# Side-chain replacements in a minibinder against an ABC transporter domain-containing protein

The target was an ABC transporter domain-containing protein from Flavobacteriales.

Target sequence: MTPNSCLLARNLSFSFGENPAIQEISVEFTRGKITGIMGPNGSGKSTLLKCLSGIIEPHSGDVLAFDGLLSDFQEKISYIPQKEKIDWDFPITVKDLVRTSLYKSLKWYERFSAELIRLSDQAIQTMGLEGFENKQIGQLSGGQQQRAFLARALASNAEVFLLDEPFTGLDAKATEDLISILKKIRDDGKSVIVVHHDFSNAALFLDEIILLKTTVLKFGSANEVINSPELRRAFGFPGMGQMH

Starting binder sequence: MTKQLKKELNAIIEYFDKRLDKLNEDQRKIFFEHKKIVLATDENDDTEETIILLENIKYSLKDIWMQLQLQ

Computed backbone of the complex, before any changes:
Amino acid sequence: MTPNSCLLARNLSFSFGENPAIQEISVEFTRGKITGIMGPNGSGKSTLLKCLSGIIEPHSGDVLAFDGLLSDFQEKISYIPQKEKIDWDFPITVKDLVRTSLYKSLKWYERFSAELIRLSDQAIQTMGLEGFENKQIGQLSGGQQQRAFLARALASNAEVFLLDEPFTGLDAKATEDLISILKKIRDDGKSVIVVHHDFSNAALFLDEIILLKTTVLKFGSANEVINSPELRRAFGFPGMGQMH
Amino acid sequence: MTKQLKKELNAIIEYFDKRLDKLNEDQRKIFFEHKKIVLATDENDDTEETIILLENIKYSLKDIWMQLQLQ
């Protein structure tokens, strides 16, 4: 694992029963980049992201984070699930959602310190949610909901942001705003890994792409992967490679 | 105050009572321990110790909810 790496996947495999989702995945994620995991439906994108985040334990292989074990760096890695998988009816406000990232550092007799409260409030403000702190999370727009989870990750001082299809259901303006936020996170030296399905906007914000179909078909800069024969073969677009 | 904290906690308890099958064994143990404390707490007990305890229970239960969302 190089000094510039945030995550290293080594021969990761995971199956749902007899159905392989990912097989022998070996990839190294560079710090300070936005990396997309892309591929056809059923290619194992979300499974790979969950293995990288530590939510799923792979059947074989392992994940290293920074200079050691994933388990030693778990607080630096934040997984943000698909918005559609969240139970938005839970009685939790934006403020309390963000503070769940900070609670585990407290003893049972402690309150949040003034510094932790300041970090929480600043993360909310940074994500454009000032004034929404006391709103129940289901009362937010889809774009605001996504930014609330990003605020939670930011408040915990996450170094790696793992997002599962974060643009689904967003209108064009909300999508542009979210892309701008992800670029700002990257430009601040953080790392972003995104499961993404829309190739039409991939080059606007992705630095690198992992093209996945159970195995890694191609990994490189966004432009290299978008223009690759591997992408054309994976999606059945025979004329696409001729446009190079 | 404790009365408002118990009101908020009772809403969370109701949410989990309807969804016990979603909790793993460790989560259920924590939930039932917290529920017992909340129900036994006097809503008029506004001591700092009681308020801090209930606030910590609140975030503990909200963290269990967060764990369910990450699955």
């Amino acid at each position: 694992m190089t000094p510039n790496s945030c995550l290293l996947a080594r021969n990761l495999s995971f199956s749902f029963g007899e159905n392989p989702a990912i097989q022998e995945i070996s990839v190294e994620f560079t710090r300070g980049k936005i990396t997309g995991i892309m591929g056809p439906n059923g290619s194992g994108k979300s499974t790979l992201l969950k293995c990288l985040s530590g939510i799923i334990e792979p059947h074989s292989g392992d994940v290293l984070a920074f200079d050691g074990l994933l388990s030693d760096f778990q607080e630096k890695i934040s997984y943000i699930p698909q918005k559609e998988k969240i139970d938005w009816d839970f009685p939790i406000t934006v403020k309390d959602l963000v503070r769940t990232s900070l609670y585990k550092s407290l003893k049972w007799y402690e309150r949040f310190s003034a510094e932790l409260i300041r970090l929480s409030d600043q993360a909310i403000q940074t994500m454009g949610l000032e004034g929404f702190e006391n709103k129940q999370i289901g009362q937010l727009s889809g774009g605001q909901q996504q930014r609330a989870f990003l605020a939670r990750a930011l408040a915990s001082n996450a170094e790696v942001f793992l997002l599962d299809e974060p643009f689904t259901g967003l209108d064009a303006k909300a999508t542009e705003d979210l892309i701008s936020i992800l670029k700002k996170i990257r430009d601040d030296g953080k790392s972003v890994i995104v499961v993404h399905h829309d190739f039409s906007n991939a080059a606007l914000f992705l630095d690198e792409i992992i093209l996945l179909k159970t195995t890694v078909l191609k990994f490189g800069s966004a432009n290299e992967v978008i223009n690759s024969p591997e992408l054309r073969r994976a999606f059945g677009f025979p004329g696409m490679g001729q446009m190079h | 105050m404790t009365k408002q904290l118990k009101k908020e906690l009772n809403a969370i308890i109701e949410y989990f009572d309807k969804r016990l099958d979603k909790l793993n064994e460790d989560q259920r143990k924590i939930f039932f321990e917290h529920k017992k404390i909340v129900l036994a707490t006097d809503e008029n007990d506004d001591t700092e110790e009681t308020i801090i305890l209930l606030e910590n229970i609140k975030y503990s239960l909200k963290d269990i909810w967060m764990q369910l969302q990450l699955q």

Every structure and every effect on binding described here came from a computed model of the interface, and none was measured.

## Step 1: Y15S

With the replacement Y15S, in the binder's first helix, engagement with the target likely remained steady. Y15 had hydrogen-bonded to target D87 and rested against D87 and F90 in a target loop. The small serine gave up D87 but touched target F90 and P91, while binder W65 picked up a contact with D87. The tyrosine's hydrogen bond therefore appeared dispensable in this setting. The starting design remained the parent sequence.

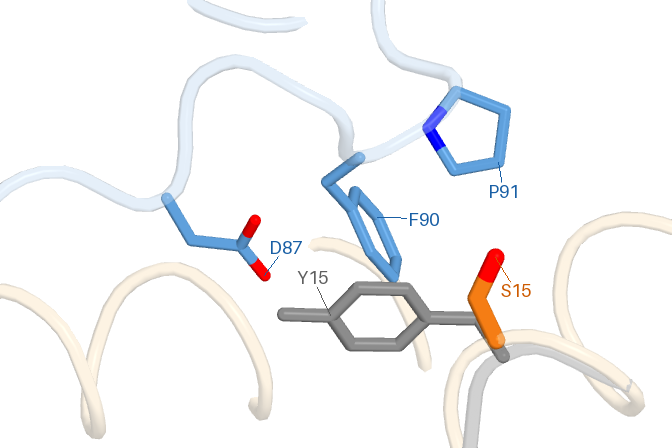
Y15S beside target D87, F90 and P91, with the old side chain in gray, the new one in orange and target residues in blue. These views use one predicted model apiece and draw its polar contacts as dashes; the text goes by what most predictions agree on, which may be fewer bonds.

## Step 2: Y59R

Introducing Y59R, in the third helix, was predicted to raise binding to the target. Y59 had hydrogen-bonded to target D96 and lain against target R99, Y103 and F112. Arginine kept only the contact with Y103, and the losses elsewhere included the salt bridge from binder K58 to target D96.

These contacts did not explain the gain, although a flexible, charged side chain may have suited the site better than a rigid ring. The Y59R variant became the parent sequence.

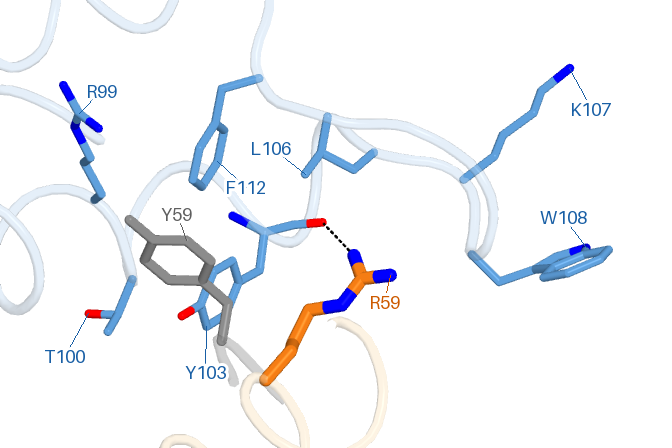
Y59R among target R99, T100, Y103, L106, K107, W108 and F112.

## Step 3: N56Y and K62E

After N56Y and K62E, both in the third helix, predicted affinity for the target improved. N56 had only grazed target W108, whereas tyrosine offered that ring a broad aromatic surface. E62 kept the lysine's contacts with target F90 and I92 and added a hydrogen bond to target Y103, but it traded a salt bridge with target D96 for a close approach of like charges.

Binder K58 regained its own bridge to D96, perhaps offsetting that cost. Binder R59 also gained a hydrogen bond to the backbone of target W108, and binder W65 met target I86. Neither replacement could be credited alone, and both were carried into the parent sequence.

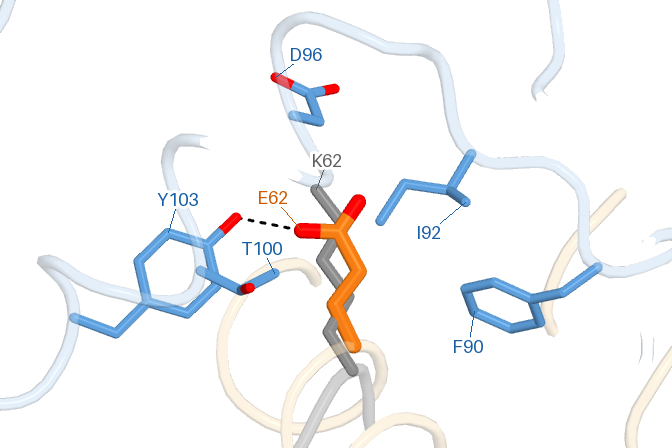
K62E with target F90, I92, D96, T100 and Y103.

## Step 4: D63M

With D63M, the modelled association with the target seemed to hold. D63, in the third helix, had scarcely reached target Y103. The longer, nonpolar methionine lay against both T100 and Y103 on a target helix, yet the added contact brought no evident benefit. The parent sequence was kept.

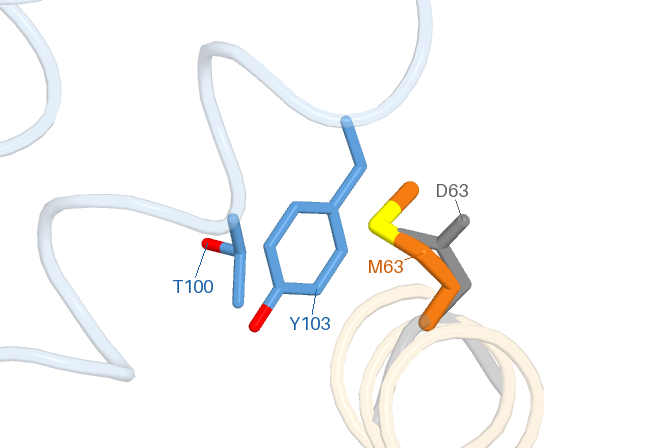
D63M next to target T100 and Y103.

## Step 5: E55D

Against the parent sequence, the computed outcome of E55D was flat for binding. E55, in the third helix, had formed a salt bridge with target R111. Aspartate, with the same charge on a shorter side chain, lost the bridge and only brushed target E110. The ion pair probably contributed little, as is common where water competes for the charges. E55 was retained.

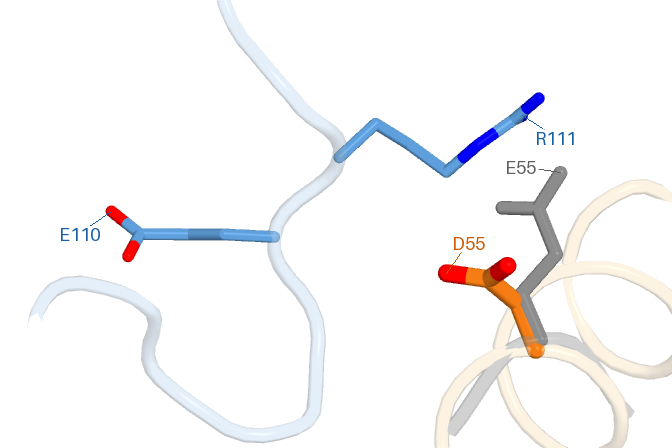
E55D near target E110 and R111.

## Step 6: R59Y and Q69F

With R59Y and Q69F, both in the third helix, engagement with the target likely faded. In the parent sequence, R59 lay along target Y103 and L106 and hydrogen-bonded to the backbone of target K107, W108 and E110. Tyrosine exchanged that hold on the loop for contacts with target D96, R99, T100 and F112, while still touching Y103. F69 met target K85, I86 and D87 but lacked the glutamine's hydrogen bond to the D87 backbone.

Together with step 2, this suggested that losing arginine was costly, though Q69F may have shared the blame. Neither replacement was kept.

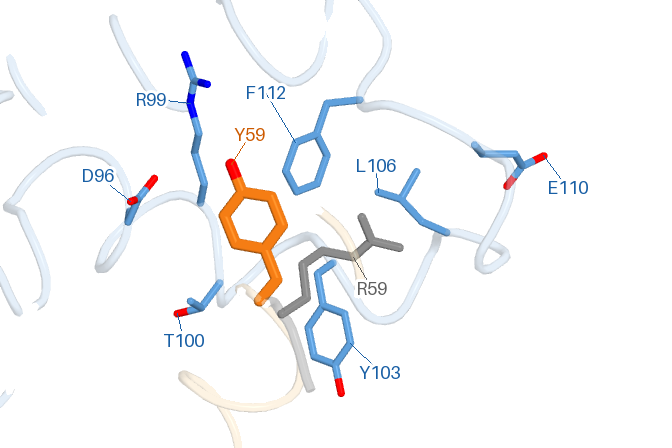
R59Y among target D96, R99, T100, Y103, L106, E110 and F112.

## Step 7: I12L and Y15W

Introducing I12L and Y15W into the first helix was predicted to leave binding intact. L12 touched target F90 and P91, just as isoleucine had. W15 spread farther over the same loop and hydrogen-bonded to target D89 in place of D87, and the salt bridge from binder R19 made the same switch. The two target aspartates seemed to offer comparable arrangements. The parent sequence stayed as it was.

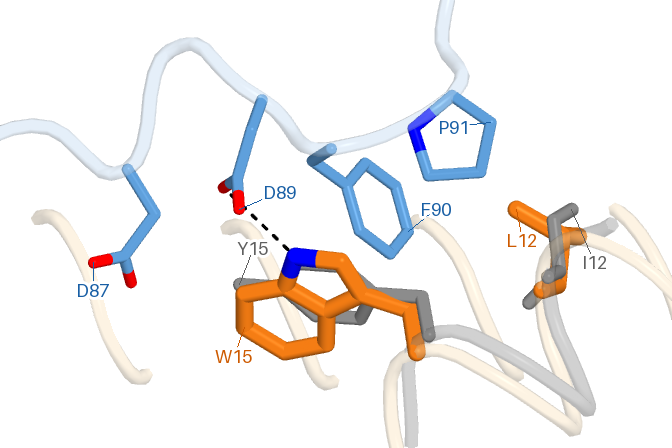
Y15W and I12L beside target D87, D89, F90 and P91.

## Step 8: Y56F and D63E

After Y56F and D63E, computed affinity for the target was unchanged. F56 preserved the contact with target W108, suggesting that the tyrosine's hydroxyl was not needed there. Glutamate at binder position 63 reached target Y103 more fully than aspartate had, again without apparent advantage. Neither replacement was carried forward.

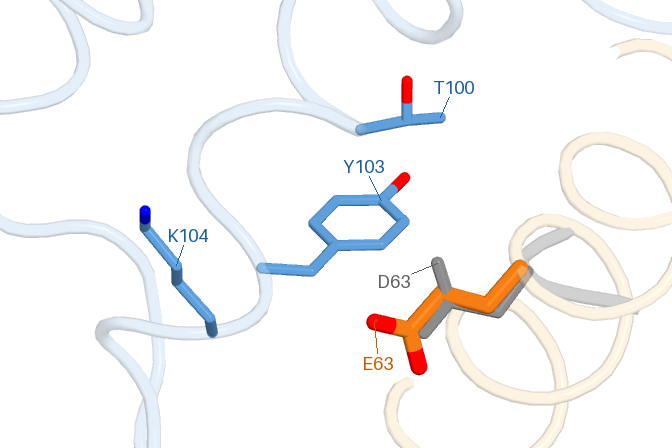
D63E with target T100, Y103 and K104.

## Step 9: W65R and Q69M

With W65R and Q69M, toward the end of the third helix, the modelled association seemed to deteriorate. W65 had occupied a hydrophobic patch formed by target I86, F90, I92, L97 and I137. Arginine reached only F90. M69 touched target P81, I86 and F149, but gave up the hydrogen bond to the backbone of target D87.

Exchanging a large aromatic ring for a charge in such nonpolar surroundings was the likeliest cause, although the pair was not separated. The parent sequence was kept.

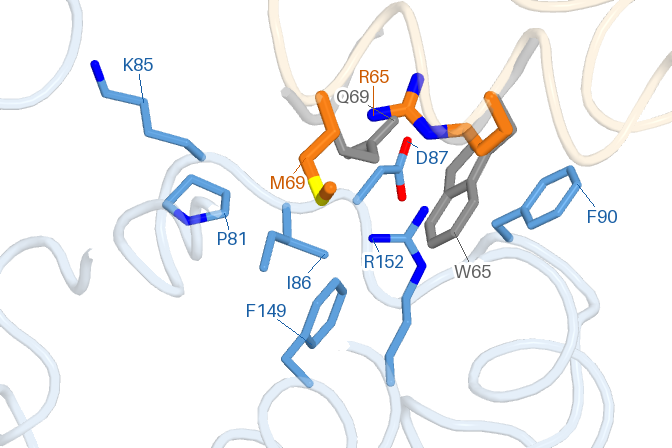
W65R and Q69M among target P81, K85, I86, D87, F90, F149 and R152.

## Step 10: E55D and D63L

Compared with the parent sequence, E55D with D63L was computed to be neutral for binding. D55 again lost the salt bridge to target R111, while L63 settled against target Y103. The result agreed with steps 4, 5 and 8, in which these binder positions had appeared tolerant. Both replacements were set aside.

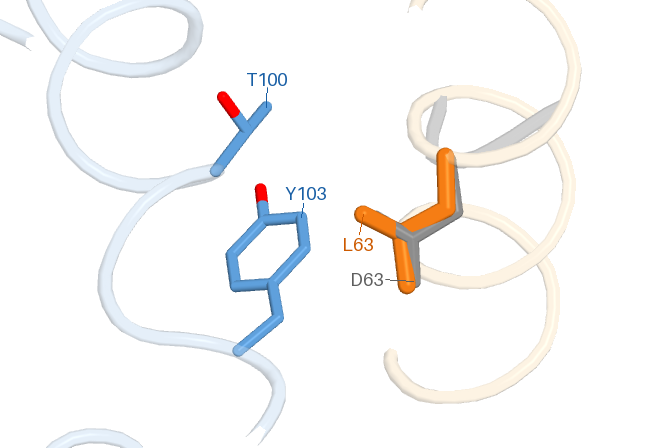
D63L next to target T100 and Y103.

## Step 11: F16L and E55A

The F16L and E55A variant's engagement with the target likely remained steady. F16, in the first helix, had touched target F90, and E55 had paired with target R111. Neither smaller side chain kept a lasting contact with the target. Binder I12, Y15, E62 and W65 still surrounded F90, which may have made F16 redundant. The parent sequence was unchanged.

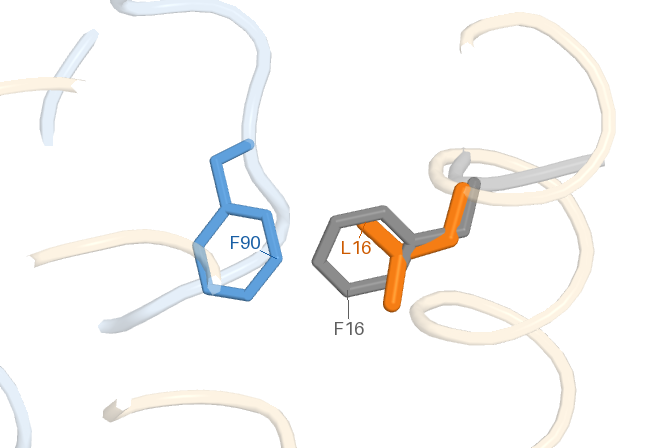
F16L beside target F90.

## Step 12: A11F

Introducing A11F, in the first helix, was expected to leave binding intact. Alanine already touched target P91, and the much larger phenylalanine found no further partner. Aromatic rings often sit well against proline, but here a methyl group apparently served as well. A11 was retained.

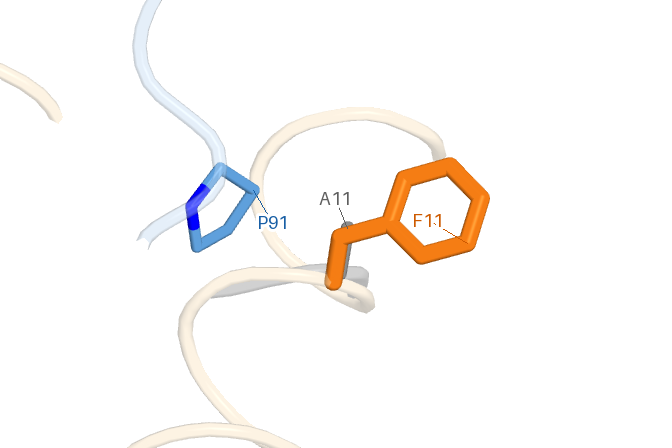
A11F beside target P91.

## Step 13: E55Y and Q69S

After E55Y and Q69S, predicted affinity was about the same. Y55 lay against target R111 and replaced the salt bridge with a hydrogen bond. S69 only skimmed target P81, K85 and I86 and lost the glutamine's bond to the backbone of target D87. Binder W65 gained a hydrogen bond to that backbone, which may have compensated. The parent sequence was kept.

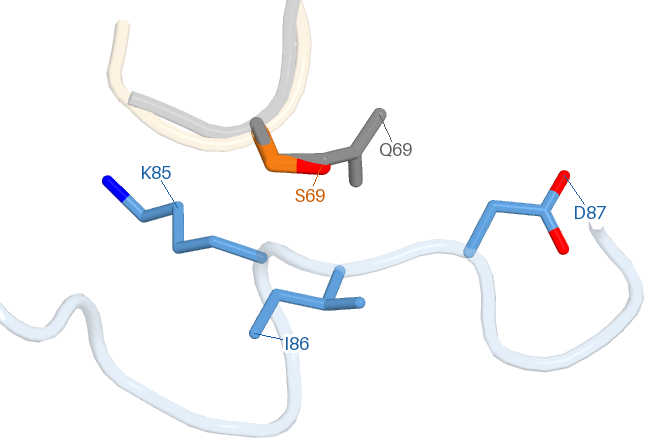
Q69S with target K85, I86 and D87.

## Step 14: E55W and R59M

With E55W and R59M, the modelled association seemed to weaken. W55 lost the bridge to target R111 and found no stable partner. M59 touched target Y103 and F112, but its side chain could not donate the hydrogen bonds that arginine had made to the backbone of target K107, W108 and E110.

Because other variants had tolerated aspartate, alanine and tyrosine at binder position 55, R59M was the more probable cause. Neither replacement was adopted.

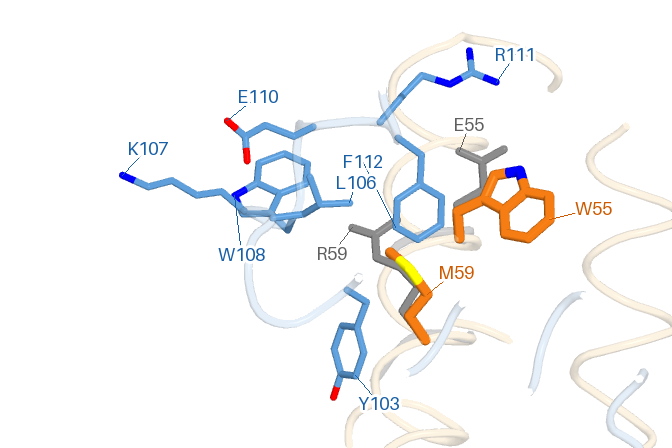
R59M and E55W among target Y103, L106, K107, W108, E110, R111 and F112.

## Step 15: Y15M and Y56T

Against the parent sequence, the computed outcome of Y15M with Y56T was negative for binding. M15 touched target D89, F90 and P91 but lost the hydrogen bond to target D87. T56 still met target W108 and added Y109, yet binder R59 lost its bonds to the backbone of target K107 and W108.

Since step 1 had tolerated losing the D87 bond, one reading was that a ring at binder position 56 helped hold the target loop within reach of R59. A cost from Y15M could not be excluded. The parent sequence stood.

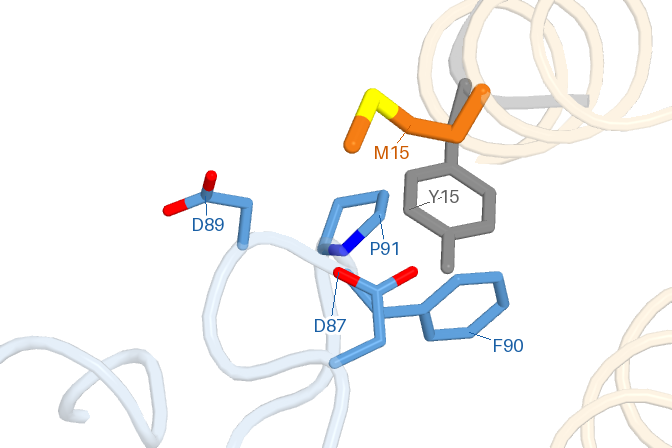
Y15M beside target D87, D89, F90 and P91.

## Step 16: E62I and L70M

Introducing E62I and L70M was predicted to leave binding intact. I62 kept contact with target F90, I92 and Y103. It shed both the hydrogen bond to Y103 and the negative charge near target D96, effects that may have cancelled. At the end of the third helix, M70 retained target P81 and reached Y79 as well. Neither replacement was carried forward.

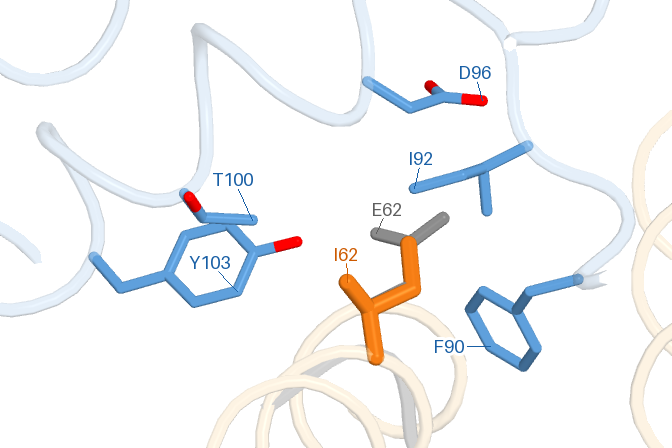
E62I with target F90, I92, D96, T100 and Y103.

## Step 17: Y15E and Q69L

After Y15E and Q69L, predicted affinity for the target was reduced. E15 still touched target F90 and P91, but placed a negative charge beside target D87, where tyrosine had made a hydrogen bond. L69 met target I86 and F149 but could not bond to the D87 backbone. Binder W65 and M66 also lost contact with target I86 and F149, respectively.

Charge repulsion, lost hydrogen bonds and disturbed packing could each have contributed. The parent sequence was kept.

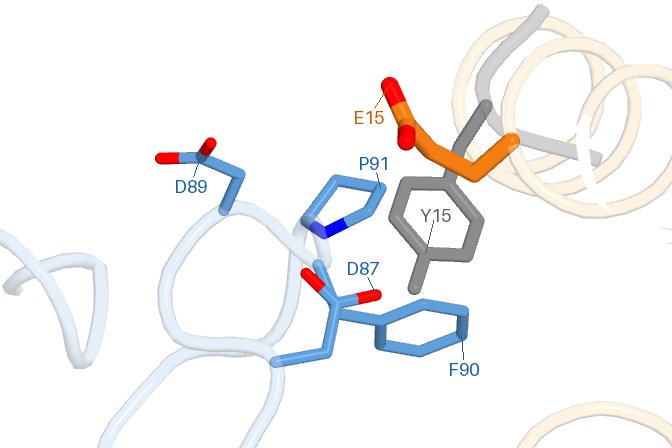
Y15E beside target D87, D89, F90 and P91.

## Step 18: I51D and E62V

With I51D and E62V, both in the third helix, the modelled association seemed to hold. Binder position 51 made only glancing contact with target R111, whether it carried isoleucine or aspartate. V62 behaved like the isoleucine of step 16, touching target F90, I92 and Y103, so a negative charge did not appear necessary there. The parent sequence was retained.

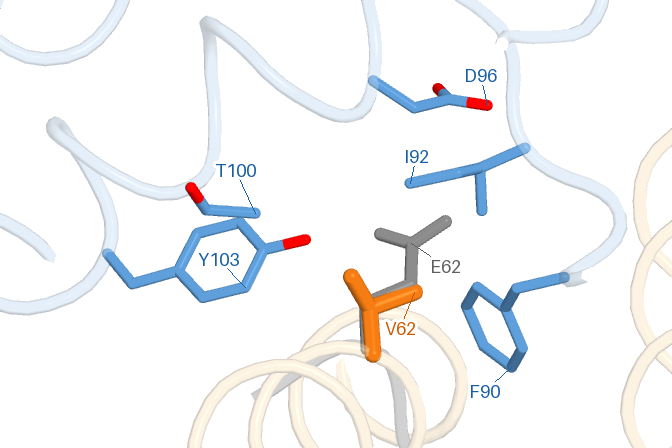
E62V with target F90, I92, D96, T100 and Y103.

## The final design and what the target wants

The best design overall came from step 3 and carried N56Y, Y59R and K62E. It was predicted to bind far better than the starting design, and its interface was modelled with confidence.

Final binder sequence: MTKQLKKELNAIIEYFDKRLDKLNEDQRKIFFEHKKIVLATDENDDTEETIILLEYIKRSLEDIWMQLQLQ

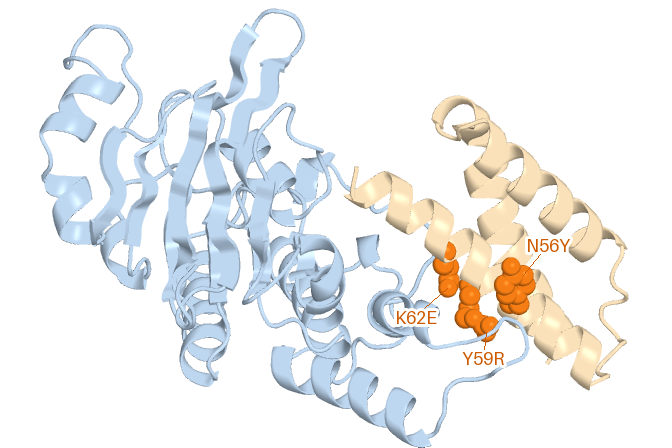
The whole final complex, with the target in pale blue, the binder in pale orange and the side chains changed by N56Y, Y59R and K62E as orange spheres.

On the binder's third helix, the predictions favored arginine at position 59, donating hydrogen bonds to the backbone of target K107, W108 and E110, and an aromatic ring at 56 against target W108. They also favored tryptophan at 65, covering the hydrophobic patch around target F90 and I92. Glutamate, isoleucine and valine all served at binder position 62, while binder K58 paired with target D96. Of these preferences, only the one for arginine was isolated by a single replacement, and the rest were inferred from pairs.

On the first helix, binder positions 11, 12 and 15 accepted varied side chains against the target loop bearing F90 and P91. Binder Q69 hydrogen-bonded to the backbone of target D87, and every variant with a nonpolar residue at 69 fared worse, though each carried another replacement too. Changes at binder positions 16, 51, 63 and 70, and most of those at 55, made little predicted difference.

The predictions thus favored keeping binder R59, W65, a ring at 56 and, more tentatively, a polar side chain at 69. They argued against a charge at 65, an acid at 15 beside target D87, and trading hydrogen bonds to the target's backbone for extra nonpolar contact.